The starting design is a nanobody modelled against the mRNA interferase toxin RelE, which it holds mainly through CDR2 and CDR3.

Target sequence: MTYSLEFDRRALKEWNKLGDTLRQQFKKKLAEVLENPRIEANRLRQLPDCYKLKLRSAGYRLIYQVLDQEVVVFVVAIGKREREAAYQDAQDRISQQPADSLNLP

Starting design: EVQLVESGGGVVQPGRSLRLSCAASGFTIRHSPMHWVRQAPGKGLEWIGNIRPLGRTYYNPSLKSLVTISRDDSTNTLYLQMNSLRAEDTAIYYCARGPPLNFPGEYTFDSWGKGTLVTVSS

Backbone model:
């Protein structure tokens, strides 16, 4: 089952600030994720149903949440690894996740 | 087999409203980004907007105040509501399915309907 990709509004802003090279690298990894989103080696222990993708040479991480009922891979945060910014942003965004942040306009 | 069938086109007077439908089969419409695109006579394709799996909509800024996209998951149908129609809105209107990797600003489409003609004429 192929999942569809969605972005948190704040994660979309972070995505748009990436250079084209980084976006292309993430796109390749996300294509694989959408076919099999639950990769145990990448699971984040303290964020339920959340996983990380890394661009090791560039020092960037992308955090996504798997929404099985919606058949969606939901990108929650993107950031540089050094400051753990993506992890902290994902933690904050998930804890502040009213229905509106996943909802229709 | 994936199919998209648009309907609801026809001749309408300027200033009126029209709702177009796109019946989808062979896939679950809720699980794909879905788009409306139009082509006026002698012109290129113009993207109108989309609705994404979680229901967020995005619109062409030049059309944002005139159109609304919605869907009915129970009938597997996409809708385009158009208001205050003008002669320049005369076009063939297509619904299109985006692939799972359907990034804002880089839209591609893997399936298209045959289109429905809307003619705005006094």
């Amino acid at each position: 089952m192929t999942y569809s990709l969605e972005f948190d509004r704040r994660a979309l802003k972070e995505w748009n600030k990436l250079g084209d090279t980084l976006r292309q690298q993430f796109k390749k990894k996300l294509a694989e994720v959408l076919e099999n989103p639950r990769i145990e080696a990448n699971r984040l222990r303290q964020l339920p149903d959340c996983y990380k993708l890394k661009l090791r040479s560039a020092g960037y991480r992308l955090i996504y949440q798997v929404l099985d009922q919606e058949v969606v891979v939901f990108v929650v945060a993107i950031g540089k690894r050094e400051r753990e910014a993506a992890y902290q942003d994902a933690q904050d965004r998930i804890s502040q996740q009213p229905a509106d942040s996943l909802n229709l306009p | 087999e994936v199919q998209l069938v648009e309907s609801g086109g026809g001749v309408v007077q300027p200033g009126r409203s029209l709702r177009l439908s796109c019946a989808a089969s062979g896939f679950t419409i809720r699980h794909s980004p879905m788009h409306w695109v139009r082509q006026a006579p002698g012109k290129g394709l113009e993207w109108i907007g989309n609705i994404r799996p979680l229901g967020r909509t995005y619109y062409n800024p030049s059309l944002k105040s005139l159109v609304t996209i919605s869907r009915d998951d129970s009938t597997n149908t996409l809708y385009l509501q158009m208001n205050s129609l003008r002669a320049e809105d005369t076009a063939i209107y297509y619904c299109a399915r985006g692939p799972p990797l359907n990034f804002p600003g880089e839209y591609t489409f893997d399936s298209w309907g045959k289109g429905t003609l809307v003619t705005v004429s006094s």

Numbering is sequential along each chain, with no antibody scheme. In CDR2, R52, P53 and L54 gather around the target's strand residue E6. In CDR3, L101, F103 and P104 cover a largely hydrophobic target surface including L5, F7, L12, W15 and L34, while E106 forms a salt bridge with target K27.

All structures and binding changes here come from computed predictions of each variant's interface, not from measurement. Each variant is built from, and compared with, the best design so far, the incumbent.

## Variant 1: P104Y

Binder P104, in CDR3, rests against target L12. So, P104Y versus the incumbent: they are predicted to bind about equally, and proline stays. The tyrosine keeps the L12 contact, lies against target F7, and hydrogen bonds to target E6 and the F7 backbone. Extra contacts need not bring a gain.

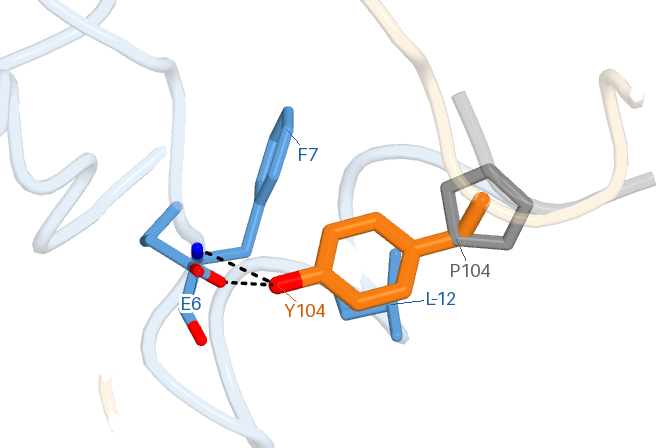
P104Y beside target E6, F7 and L12, with the old side chain gray, the new one orange and target residues blue. In every panel, a dashed line is a polar contact in that particular model; the text goes by what most predictions agree on, which may be fewer bonds.

## Variant 2: G55A

G55, in CDR2, only grazes L104 near the target's C terminus. In the model, G55A behaves as a binder equivalent to the incumbent and is not kept. The alanine makes no lasting target contact, so its methyl group apparently has little to offer.

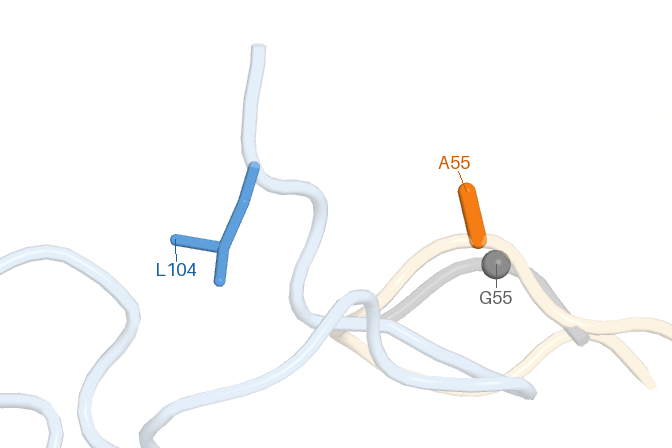
G55A near target L104.

## Variant 3: S32F+R52K+P53D+R56G

S32 in CDR1 brushes target S4. In CDR2, R52 bonds to the target's L5 backbone and pairs with E6, P53 touches that same glutamate, and R56 lies against target R9. If these mutations are engineered in, the target is expected to find the binder a far looser partner, so none is kept. The model cannot place the variant reliably. Aspartate near an acidic residue is one suspect, but the mutations cannot be judged separately.

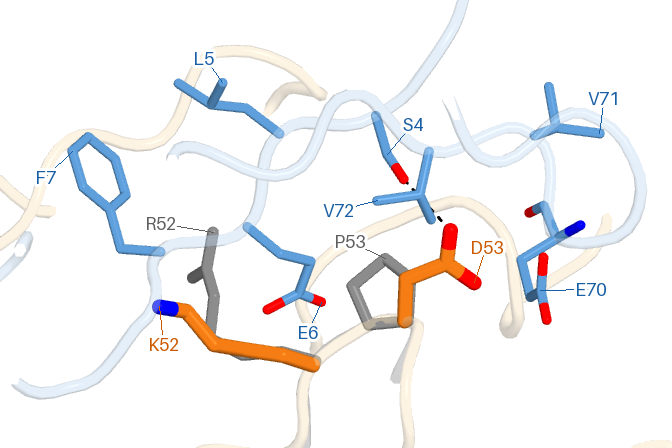
P53D and R52K with target S4, L5, E6 and E70.

## Variant 4: L54V

L54, in CDR2, nestles among target E6, L67, E70, V72 and F74, and has a backbone hydrogen bond to E6. Introduced into the binder, L54V gives a severely compromised predicted affinity, and leucine stays. No dependable binding arrangement emerges. Valine is also hydrophobic, but being shorter and branched nearer the backbone, it probably cannot fill the same space.

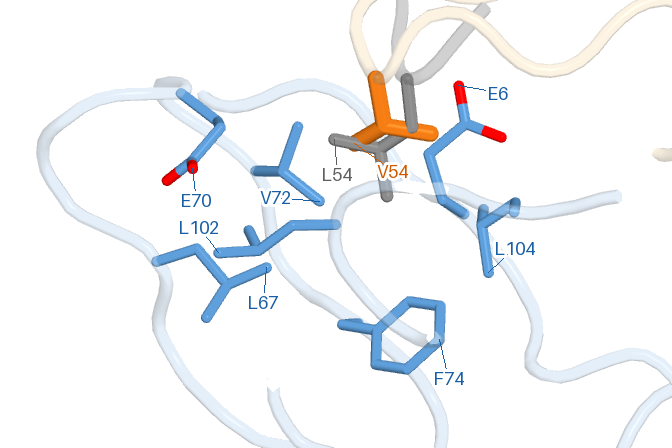
L54V among target E6, L67, E70, V72 and F74.

## Variant 5: P53H

Binder P53 sits against target E6. Versus the incumbent, P53H is predicted to be much the weaker binder and is dropped. Its placement is too uncertain to read contacts from. The rigid imidazole ring may fit poorly beside the target's strands.

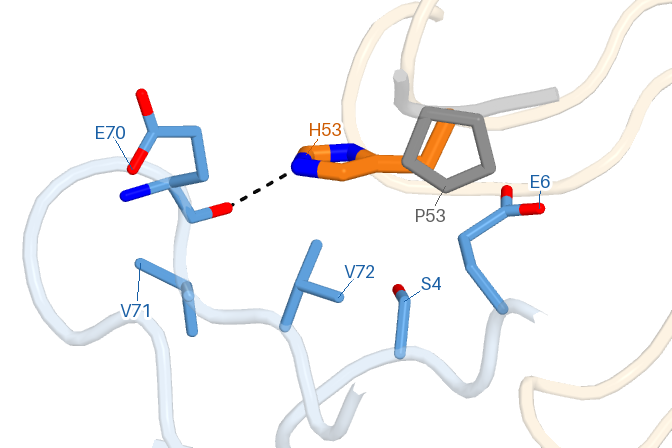
P53H with target S4, E6, E70 and V72.

## Variant 6: L101Y

L101, in CDR3, leans on the target's helical residues L30, A31 and L34. So, L101Y versus the incumbent: the variant is predicted to bind more weakly, and leucine remains. Of those partners, tyrosine retains only L34, although binder P104 now reaches target F7. A compact aliphatic group seems to suit this helix face better than a long, polar-tipped ring.

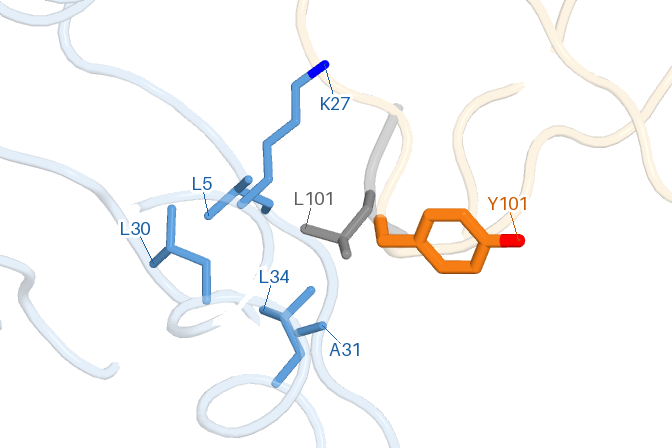
L101Y beside target L30, A31 and L34.

## Variant 7: P53R+N102Q+G105E+Y107M

Binder P53 touches target E6, whereas N102, G105 and Y107 in CDR3 have no regular partner on the target. The variant behaves in the model as an improved binder and becomes the incumbent, with all four mutations.

R53 lies against target S4, bonds through its backbone to target E6, and hydrogen bonds to the target's E70 backbone. E105 hydrogen bonds to target W15 and forms salt bridges with target R23 and K27. Q102 and M107 make no persistent contact. Binder L101 and P104 gain hydrophobic contacts, while H31 lets go of the target and P100 leaves target T2. R53 and E105 are plausible contributors, each complementing the local charge, but this variant isolates neither.

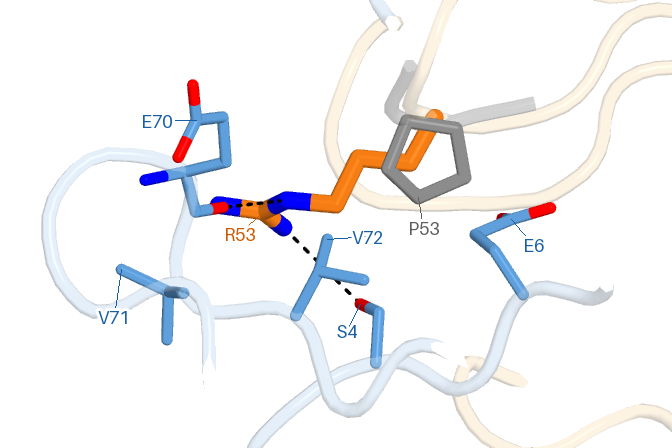
P53R with target S4, E6 and E70.

## Variant 8: P104Q

Binder P104 now fits against target F7, L12 and W15. If P104Q is engineered in, the target is predicted to find a far looser partner, so proline is retained. The model gives no trustworthy pose. A flexible, polar glutamine probably replaces a ring poorly on this hydrophobic patch, and may also loosen the loop.

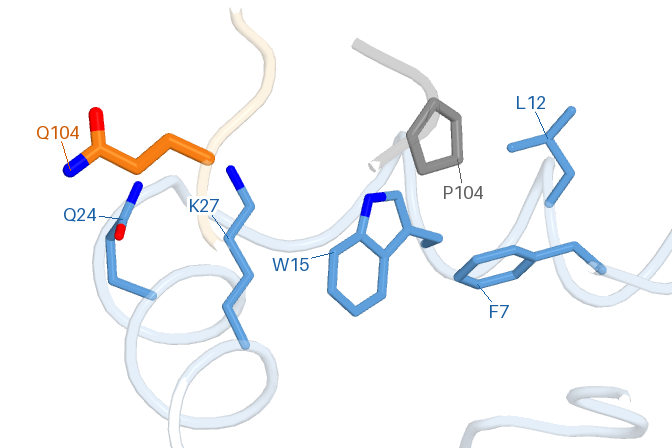
P104Q, laid onto the incumbent's pose, near target F7, L12 and W15.

## Variant 9: R53P+G55A+P104F+E105D

In CDR2, R53 engages target S4, E6 and E70, and G55 skims target P105. In CDR3, P104 covers target F7, L12 and W15, and E105 meets target W15, R23 and K27. Introduced together, the mutations greatly compromise predicted affinity and are discarded.

The binder shifts on the target. P53 and A55 make only glancing contacts, F104 keeps just target L12, and D105 has no stable partner. Losses in both loops probably contribute.

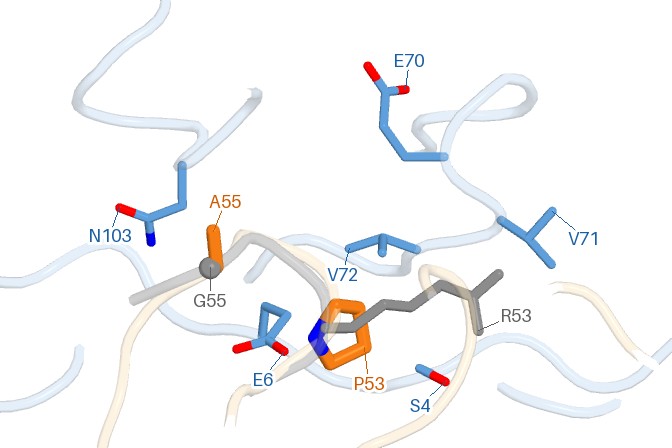
R53P and G55A with target S4, E6, E70, V72 and N103.

## Variant 10: T108N

T108, in CDR3, has no consistent target contact. Versus the incumbent, T108N is the stronger binder by prediction and is carried forward. Asparagine has no such contact either, and binder R52 loses its packing against target E6. The contacts do not explain this gain.

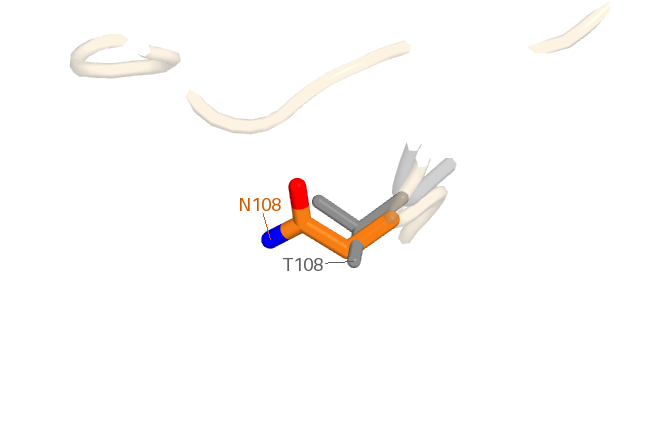
T108N, with no target residue close enough to be drawn.

## Variant 11: R56Q

R56, in CDR2, holds its positive charge close to target R9. So, R56Q versus the incumbent: the variant is predicted to bind tighter, and it takes over. Q56 hydrogen bonds to target E6, and binder R52 settles against E6 again, while binder R53 loses its packing with target S4. Trading charge repulsion for a neutral hydrogen bond is the likely benefit.

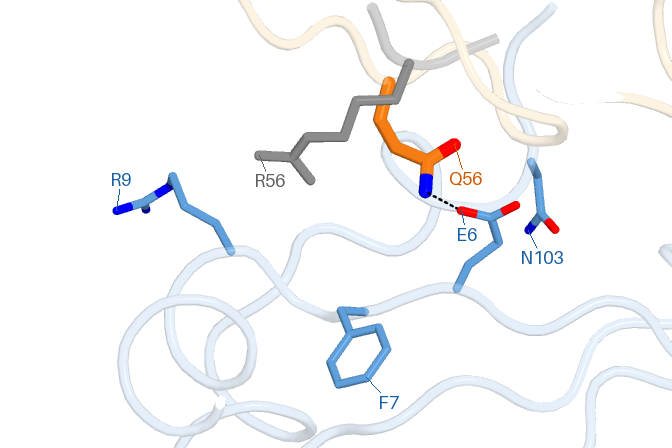
R56Q near target E6, F7 and R9.

## Variant 12: R53P

Binder R53 has hydrogen bonds with target S4, E6 and E70, and this mutation restores the original proline. R53P behaves as a compromised binder in the model, so arginine stays. Proline merely rests on target S4, though binder P100 gains a backbone hydrogen bond with target L5. This reversion isolates position 53: arginine contributes in this background, probably through its hydrogen bonds. Proline has neither a polar side chain nor a backbone NH to donate.

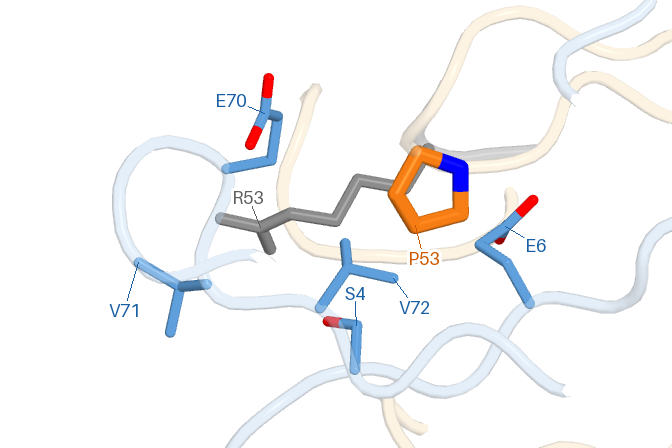
R53P with target S4, E6 and E70.

## Variant 13: Q56P

Binder Q56 hydrogen bonds to target E6. With Q56P engineered in, the target is expected to find a much looser partner, and glutamine is kept. The hydrogen bond disappears, and binder P56 and L54 both pick up contact with target L104. The lost bond may matter, as may the constraint that proline puts on the CDR2 backbone.

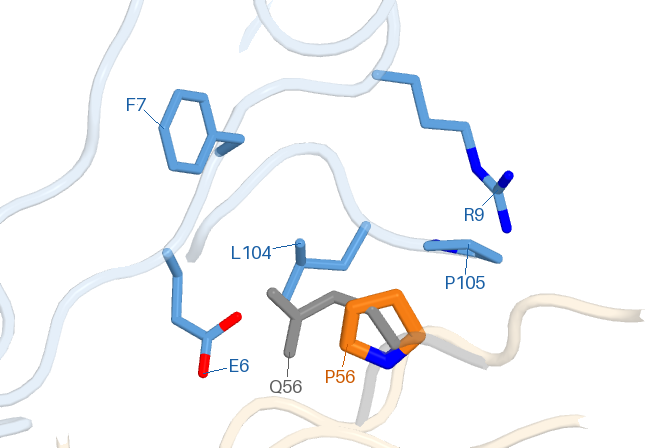
Q56P with target E6, R9 and L104.

## Variant 14: E106D

E106, in CDR3, forms a salt bridge with target K27. Introduced into the binder, E106D lowers the computed affinity and is set aside. Aspartate still makes the bridge, so no lost contact accounts for the result. Being one methylene shorter, it may reach the lysine with poorer geometry.

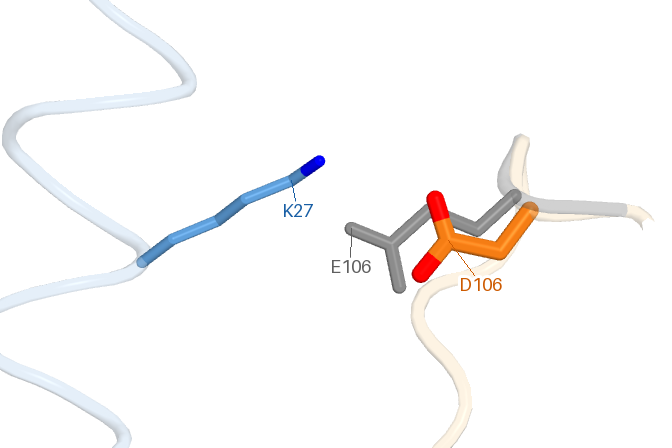
E106D beside target K27.

## Variant 15: P104V

Binder P104 lies on target F7, L12 and W15. Versus the incumbent, P104V is predicted to be the weaker binder by far and is not adopted. Valine reaches only L12. Binder L101 also loses target L5, and binder F103 loses target L30. These wider losses suggest that proline helps position its neighbors, which hydrophobicity alone does not ensure.

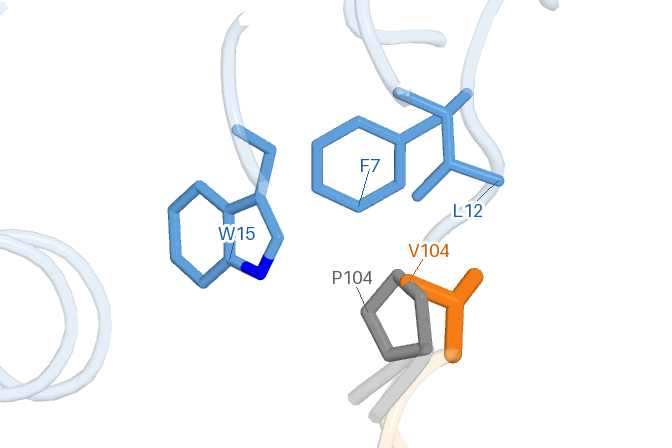
P104V near target F7, L12 and W15.

## Variant 16: S32G+R53P+Q56R+E105D

Binder S32 has no steady partner. Binder R53 bonds to target S4, E6 and E70, Q56 to target E6, and E105 to target W15 and K27. So, this variant versus the incumbent: it is predicted to bind far more weakly, and the incumbent stands.

G32 brushes target S4, and P53 touches target S4 and E6 without hydrogen bonding. R56 bonds to the target's F7 backbone but again crowds target R9. D105 pairs with target R23 and K27 but misses W15. Two of the mutations undo substitutions favored individually, which probably explains part of the drop.

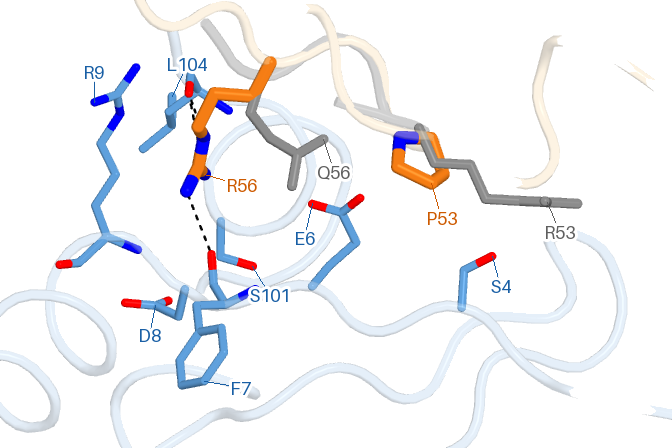
Q56R and R53P with target S4, E6, F7 and R9.

## What RelE wants from a binder

The best design is variant 11, which carries P53R+R56Q+N102Q+G105E+Y107M+T108N. It is predicted to bind far better than the start, with a confidently modelled interface.

Final design: EVQLVESGGGVVQPGRSLRLSCAASGFTIRHSPMHWVRQAPGKGLEWIGNIRRLGQTYYNPSLKSLVTISRDDSTNTLYLQMNSLRAEDTAIYYCARGPPLQFPEEMNFDSWGKGTLVTVSS

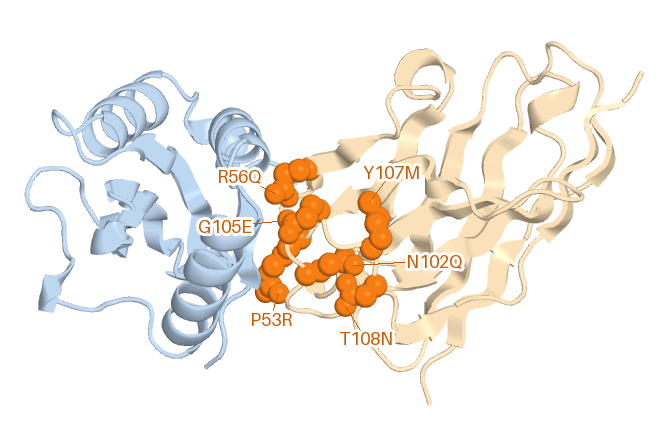
The whole final complex, with the target pale blue, the binder pale orange and side chains that differ from the start as orange spheres.

At the target's strands, the predictions favor a CDR2 that surrounds target E6 with hydrogen bond donors: arginines at 52 and 53, and a neutral glutamine at 56, where a positive charge would face target R9. Binder position 54 is better served by leucine than valine against target V72 and F74.

At the helices, they favor a hydrophobic CDR3 stretch followed by acids. Binder L101 meets target L5, A31 and L34, and P104 covers target F7, L12 and W15. Binder F103, never varied, lies on target L5, W15, K27 and L30. Glutamates at binder positions 105 and 106 pair with target K27. Asparagine is preferred to threonine at 108, for no reason visible in the contacts.

The predictions disfavor histidine or proline at binder position 53, proline at 56, tyrosine at 101 and aspartate at 106. At 104, glutamine and valine are very costly, while tyrosine, tried only in the starting design, is about neutral. Even conservative mutations call for caution here, since reach and shape appear to matter along with chemical class.